A protein surface that mixes nonpolar side chains, charged groups and exposed backbone poses a problem of compensation: a binder can gain by covering the nonpolar parts, but each polar group it takes away from water needs a new partner. Here that surface belonged to a (2Fe-2S) ferredoxin domain-containing protein from Oscillochloridaceae, and the binder was a nanobody. All structures and binding effects described here were predicted by computation rather than measured.

Target sequence: MGKRDRERGPSIEQVARNGQPCIAVCGGKHCLRAGGGMIQQAAEAAVQEAGLTQAVTVVQTRCQDFCDDGPVLTLVPGMYPYLRLCPVSTRQIVLEHVRDGRPVLEKLHRRMRKRLARKLDLD

Starting nanobody: QLQLVESGGGLVQPGGSLRLSCEASGFILDLSFMGWYRQAPGKQRELVAYITGGGSTNYADSVKGRFTISRDNAKNTVYLQMNSLRPEDTAIYYCAKAYGADYPDSELYWGKGTPVTVSS

A model of the two together, with the target as the first chain:
Amino acid sequence: MGKRDRERGPSIEQVARNGQPCIAVCGGKHCLRAGGGMIQQAAEAAVQEAGLTQAVTVVQTRCQDFCDDGPVLTLVPGMYPYLRLCPVSTRQIVLEHVRDGRPVLEKLHRRMRKRLARKLDLD
Amino acid sequence: QLQLVESGGGLVQPGGSLRLSCEASGFILDLSFMGWYRQAPGKQRELVAYITGGGSTNYADSVKGRFTISRDNAKNTVYLQMNSLRPEDTAIYYCAKAYGADYPDSELYWGKGTPVTVSS
């Protein structure tokens, strides 16, 4: 209830229900202090570079509850949280995962990495 | 390493139905624009249908109302349900993954194709 009155932007749950593919950059206080604005800019630049502006949007969300692991983005649909990002790794995620469908495993949340092992040809 | 594998093609009578499947390995489909294309002998490969990562669909005019594209992200698979088949639907059907939304200019990953023959 009060979350919308105190924070700007949608929750990650609202973005997921929207159904449109997006790169959800965490806009929580700790993530912004860790450089979340630079992550958003890097994601937007990479989307433009890759020709993805009609396929995916970059949105800033409220806190995504990964506060100690900022900056964070989550890819939607599928809900792929990427942690401890910098502009370089953000660009990598857009080009490899969003464009090419290949997750960037070293930045992906450990639980999601385990879930994806069987879907990917890792050998 | 990256593969799209189509199945479900075959010989069918006019008015019949087939369901094509496309399973991906080496990459994750759920954010991707996925499409079915077909190529009849002597013709250029043409888009039949596509589905976005968000689930929106688009169809060539020649197949609207007869074909349905769908996806099952848990199985990393895209389907094409083909009903009311006609001899002019005879072609090799290809699954493809698009890099971006700049259709038709996007680079595509192609499957190997599955033949469909509609003949009395």

Residues are numbered sequentially along each chain, without an antibody numbering scheme. At the start, the binder's first antigen-binding loop, CDR1, set Phe27, Ile28, Asp30, Leu31 and Phe33 against the target. CDR3 added Lys97, Tyr99 and Ala101, and the framework added Asn73. Each trial was built on the running best and compared with it.

In trial 1, Lys97Asn in CDR3 ranked far worse. The lysine had made a hydrogen bond to the backbone of target Arg99, and the variant could not be placed on the target with confidence. Asparagine can also donate hydrogen bonds, but was probably too short to make this one.

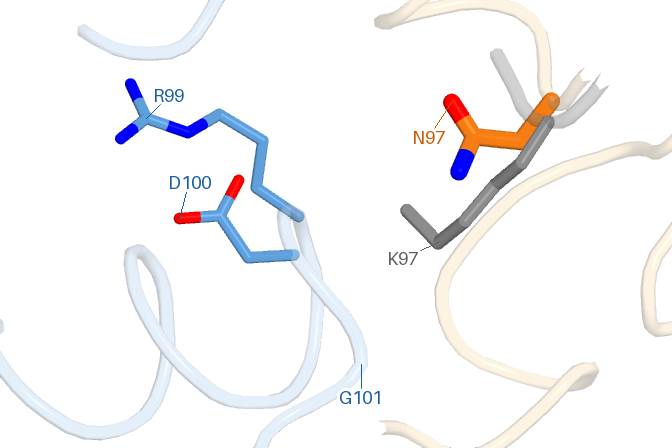
Lys97Asn overlaid on the earlier pose, with the old side chain in gray, the new one in orange, and target Arg99, Asp100 and Gly101 in blue. Each close-up shows one of several predicted models, with close polar atoms joined by dashes; some don't hold up in repeat predictions, and the text doesn't count them.

Trial 2 paired Gly54Ser in CDR2 with Tyr99Trp in CDR3 and was predicted to be strongly deleterious. The glycine had grazed target Gly19 and Pro21, while the tyrosine had rested against target Arg99 and Asp100. No reliable binding geometry emerged, and neither substitution could be blamed individually.

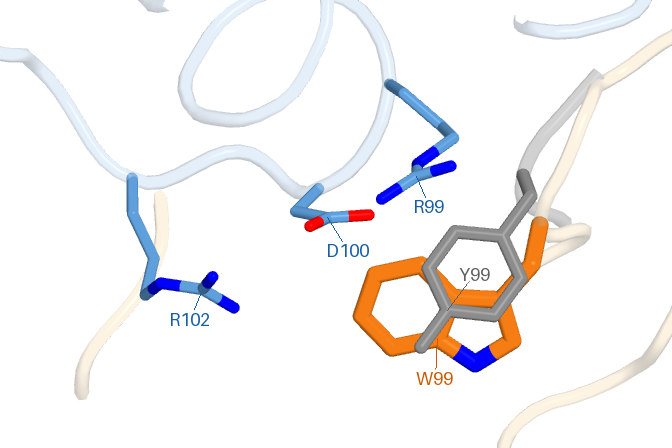
Tyr99Trp beside target Arg99, Asp100 and Arg102.

Asp30Val, the CDR1 substitution of trial 3, ranked far worse. The aspartate had both touched target Tyr80 and formed a hydrogen bond with it. A valine side chain cannot make that bond, which may explain why the modelled placement of the binder became uncertain.

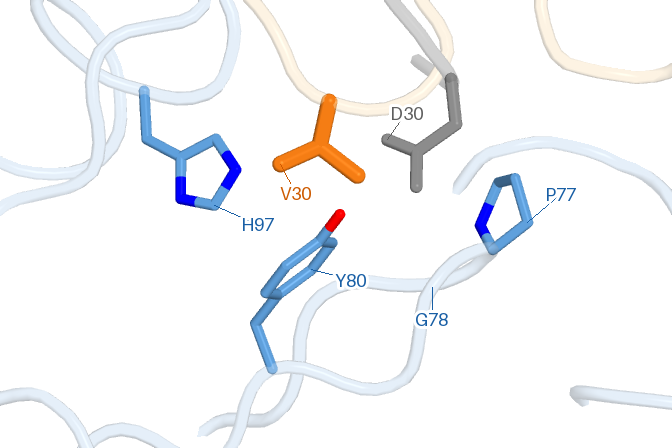
Asp30Val overlaid on the earlier pose, near target Pro77, Gly78, Tyr80 and His97.

In trial 4, Leu31Ile in CDR1 was predicted to be strongly deleterious. Leucine had sat on a nonpolar patch formed by target Leu75, Pro77 and Val98, whereas the variant gave no dependable complex. Isoleucine has the same atoms but branches closer to the backbone, so the position appeared to need a particular shape as well as hydrophobicity.

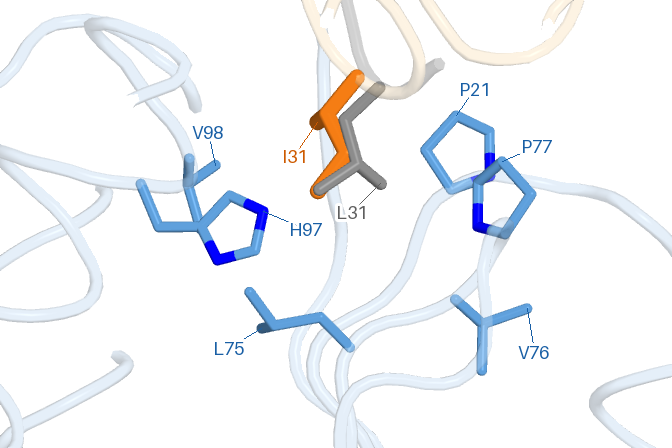
Leu31Ile among target Pro21, Leu75, Pro77 and Val98.

Trial 5 introduced Gly26Tyr in CDR1, which ranked far worse. Glycine had only brushed target Arg102 and Leu120, and with tyrosine the binder had no well-defined position. The ring may have been crowded, or the loop may have needed glycine's backbone freedom.

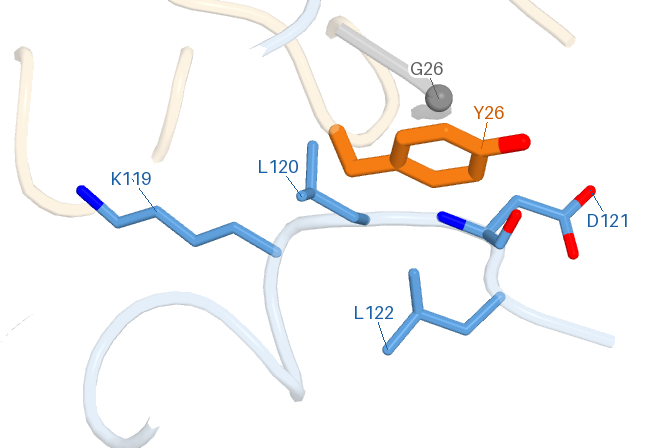
Gly26Tyr overlaid on the earlier pose, near target Lys119, Leu120, Asp121 and Leu122.

Asp30Gly and Leu31Met, combined in trial 6, were predicted to be strongly deleterious. They removed the side chain bonded to target Tyr80 and put a more flexible residue where leucine had met target Leu75, Pro77 and Val98. Either could have accounted for the lack of a convincing complex. The starting design remained the running best.

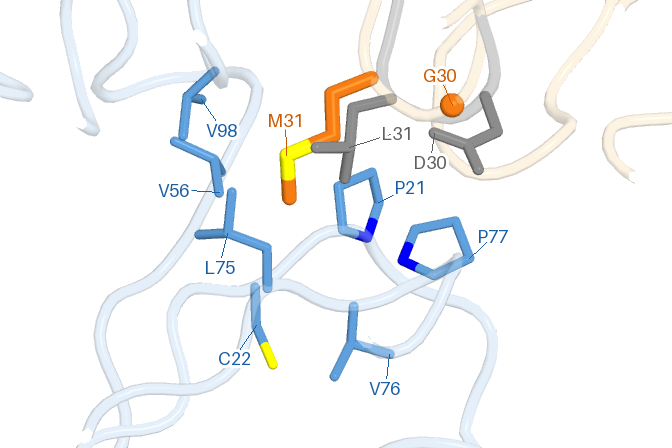
Leu31Met and Asp30Gly with target Pro21, Leu75, Pro77 and Val98.

In trial 7, Tyr99Arg in CDR3 ranked better and became the running best. Tyrosine had lain against target Arg99 and Asp100. The new arginine still touched target Arg99, bringing two positive charges close together, but it also formed a salt bridge with target Asp100. That attraction apparently outweighed the repulsion.

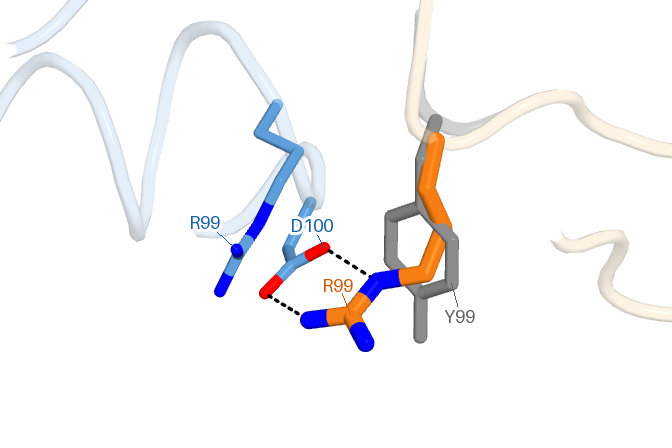
Tyr99Arg facing target Arg99 and Asp100.

Gly53Ser in CDR2 was predicted to be neutral in trial 8 and was not kept. Glycine had skimmed target Pro21 and Pro77. Serine made fuller contact with Pro21, and binder Ile28 picked up target Leu116. Added contacts did not by themselves improve the ranking.

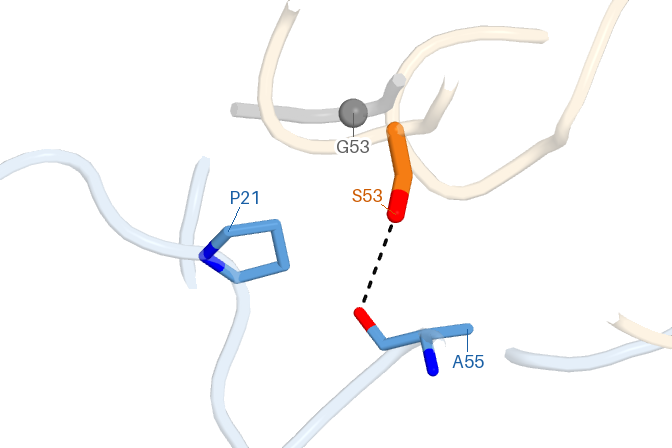
Gly53Ser near target Pro21 and Ala55.

Trial 9 tested binder Arg99Lys, which ranked worse. Lysine stayed against target Arg99 and avoided the close approach of like charges, but lost the salt bridge to target Asp100. Positive charge alone seemed insufficient, perhaps because arginine's longer side chain and broad guanidinium group reached the carboxylate more easily.

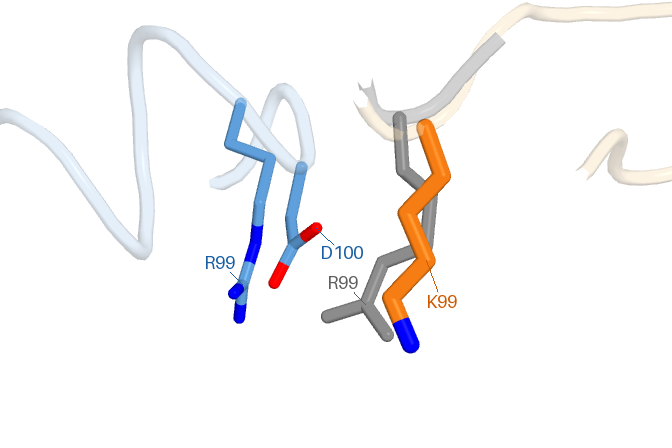
Binder Arg99Lys beside target Arg99 and Asp100.

In trial 10, Ile28Thr with Arg99Asn ranked far worse. The isoleucine had contacted target Pro103, Lys119 and Leu120 and shared a backbone hydrogen bond with target Gly101, while the arginine had bridged to target Asp100. The variant's placement was unreliable. Reduced nonpolar surface and lost charge were both plausible causes.

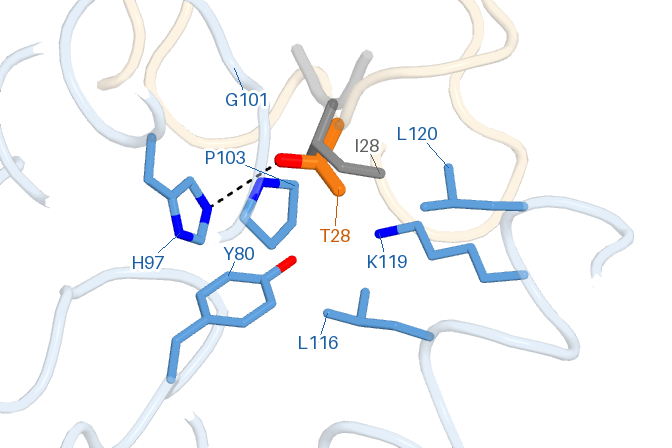
Ile28Thr among target Tyr80, Gly101, Pro103, Leu116, Lys119 and Leu120.

Trial 11 joined Asp30Val to Lys97Met and was predicted to be strongly deleterious. The aspartate had bonded to target Tyr80, and the lysine had bonded to the backbone of target Arg99 while touching target Asp100. Neither nonpolar replacement could reproduce those hydrogen bonds, and no credible complex resulted. Because Asp30Val had already fared badly alone, this said little about methionine.

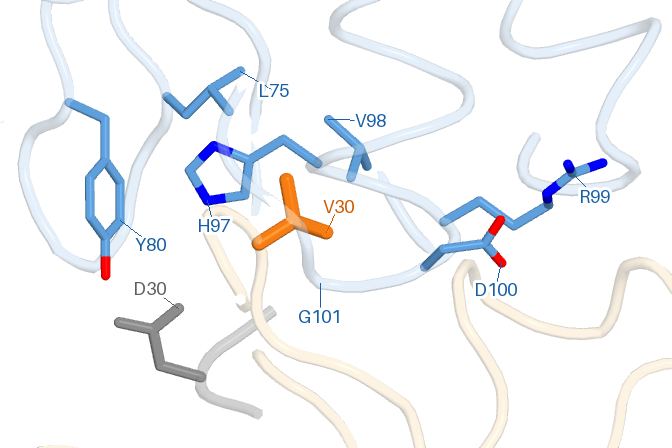
Asp30Val overlaid on the earlier pose, with target Leu75, Tyr80 and His97 through Gly101.

Ala101Gly and Tyr103Met, both in CDR3, ranked better in trial 12 and were carried forward. Glycine gave up alanine's contacts with target Gln54 and Ala55 but retained a backbone hydrogen bond with target Gly51. Binder position 103 had no consistent target contact before or after. The contacts did not explain the gain, which could have come from either substitution.

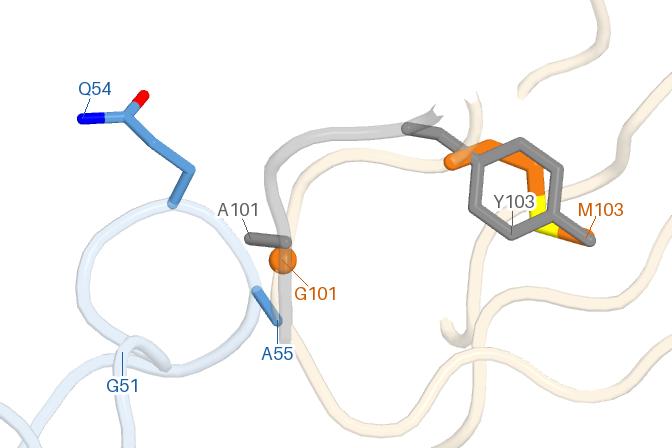
Ala101Gly and Tyr103Met with target Gly51, Gln54 and Ala55.

In trial 13, Leu31Phe with Gly101Leu ranked far worse. Phenylalanine kept the contacts with target Pro21, Leu75, Pro77 and Val98 and added Val76. Binder Leu101 touched target Gln54 and Ala55, but the backbone bond to target Gly51 disappeared. That loss, or excess bulk at either position, may have been responsible.

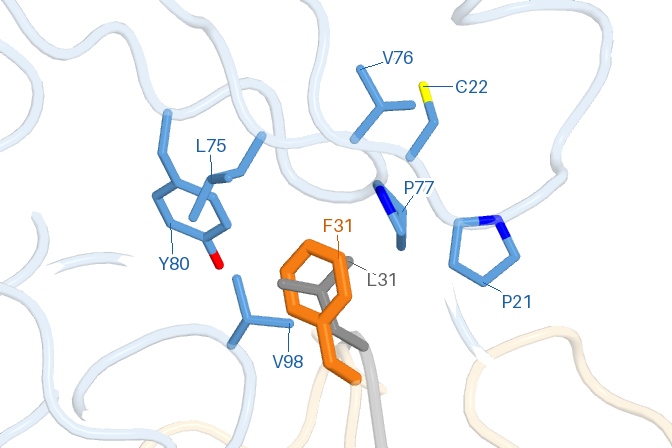
Leu31Phe among target Pro21, Leu75, Val76, Pro77 and Val98.

Phe33Val in CDR1 was predicted to be beneficial in trial 14 and entered the running best. Phenylalanine had leaned on target Ala55, whereas valine made no persistent contact with the target. The contacts therefore offered no explanation, although a smaller side chain might have let neighbouring loops settle more easily.

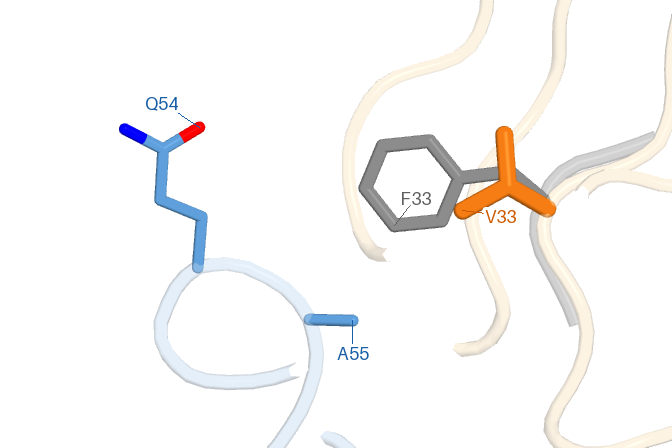
Phe33Val near target Gln54 and Ala55.

Trial 15 combined Asp30Glu in CDR1 with Asp102Phe in CDR3 and ranked far worse. Binder Asp30 had held its hydrogen bond to target Tyr80, and binder Asp102 had scarcely reached target Gln54. The variant could not be positioned reliably. Glutamate's extra methylene may have misplaced the carboxylate, but the new aromatic ring could also have been at fault.

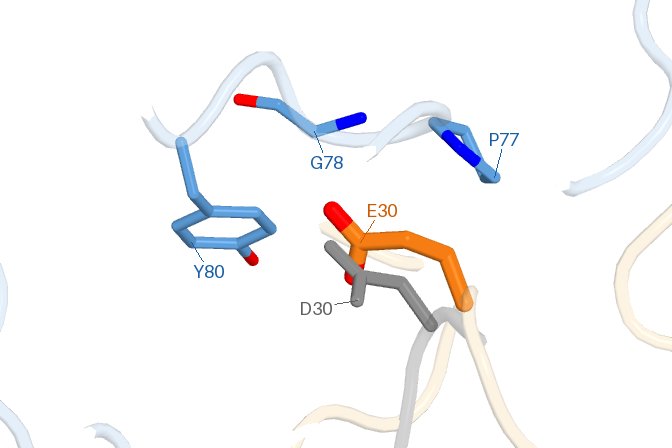
Asp30Glu overlaid on the earlier pose, near target Pro77, Gly78 and Tyr80.

In trial 16, binder Arg99Lys was tried on the updated running best and was predicted to be deleterious. Lysine again touched target Arg99 and lost the salt bridge to target Asp100, this time with the like charges still close. The same result in two backgrounds strengthened the inference that the bridge mattered.

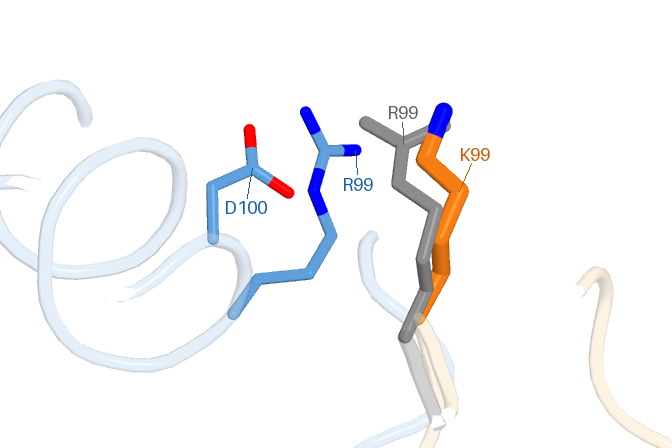
Binder Arg99Lys facing target Arg99 and Asp100.

Ile28Leu in CDR1 and Gly54Ala in CDR2 ranked better in trial 17, and both were kept. Leucine preserved the backbone bond to target Gly101 and the contacts with target Pro103, Lys119 and Leu120, while extending to Tyr80 and Leu116. Alanine, like glycine, only grazed target Gly19, Gln20 and Pro21. Fuller packing by leucine was a plausible reason, but neither substitution was tested alone.

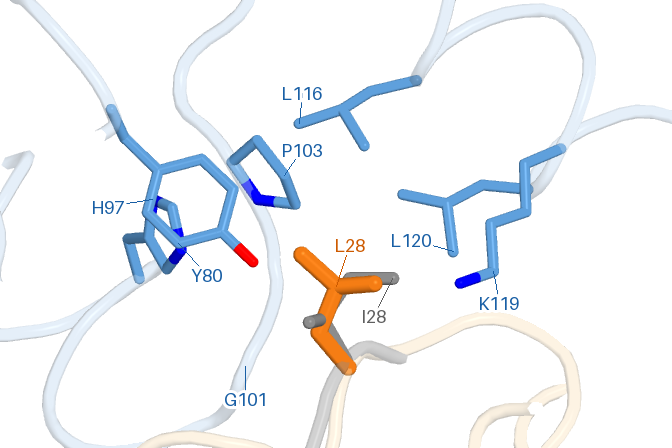
Ile28Leu among target Tyr80, Gly101, Pro103, Leu116, Lys119 and Leu120.

Trial 18 paired Leu28Ile with Leu31Phe and ranked worse. Isoleucine kept the backbone bond and pressed against target Gly101, but lost target Tyr80 and Lys119. Phenylalanine added target Pro21 and Val76. Elsewhere, binder Ala54 gained packing against target Pro21, and binder Asp30 lost its packing against target Tyr80. The new contacts seemingly did not offset a looser fit around that tyrosine, though the two substitutions' effects could not be separated.

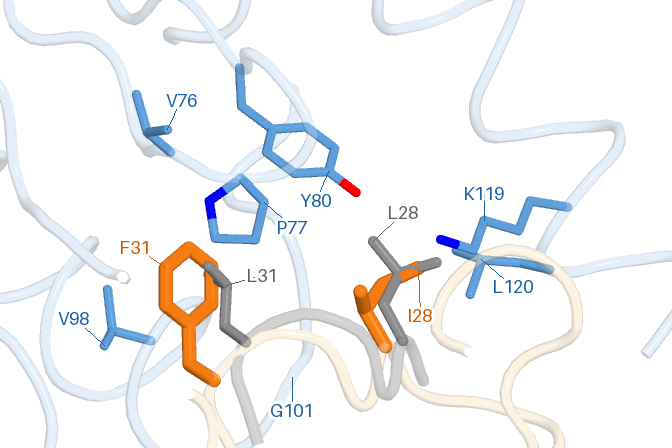
Leu28Ile and Leu31Phe with target Val76, Pro77, Tyr80, Val98, Gly101, Lys119 and Leu120.

The best design overall was that of trial 17, carrying Ile28Leu, Phe33Val, Gly54Ala, Tyr99Arg, Ala101Gly and Tyr103Met. It ranked far better than the start, and its interface was predicted with confidence.

Final nanobody: QLQLVESGGGLVQPGGSLRLSCEASGFLLDLSVMGWYRQAPGKQRELVAYITGAGSTNYADSVKGRFTISRDNAKNTVYLQMNSLRPEDTAIYYCAKARGGDMPDSELYWGKGTPVTVSS

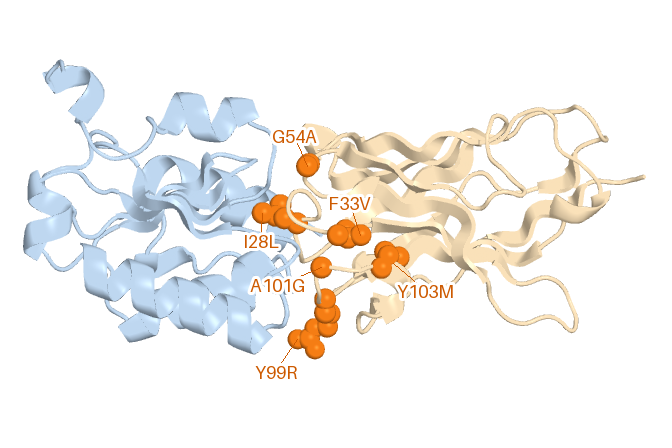
The final complex, with the target in pale blue, the binder in pale orange and the side chains that differ from the start as orange spheres.

Against this target, the predictions favored an interface carried by binder positions 28, 30 and 31 in CDR1 and 97 and 99 in CDR3. Leucine suited position 28, where it met target Tyr80, Pro103, Leu116, Lys119 and Leu120 and paired its backbone with Gly101. Leucine also suited position 31, over target Leu75, Pro77 and Val98. The favored polar residues were Asp30 for the hydrogen bond to target Tyr80, Lys97 for the backbone of target Arg99, and arginine at 99 for the salt bridge to target Asp100. Binder Leu2, Phe27 and Ala74 added contacts with target Arg102, Gly101 and Lys119, respectively.

Around this core, the predictions favored modest size, with valine at binder position 33, glycine at 26 and, on evidence from paired substitutions only, alanine at 54 and glycine at 101. They disfavored replacing Asp30 or Lys97, placing a tyrosine at 26, and even the conservative exchanges of isoleucine at 31 and lysine at 99. Side-chain shape and reach appeared to matter more than simply touching more of the target.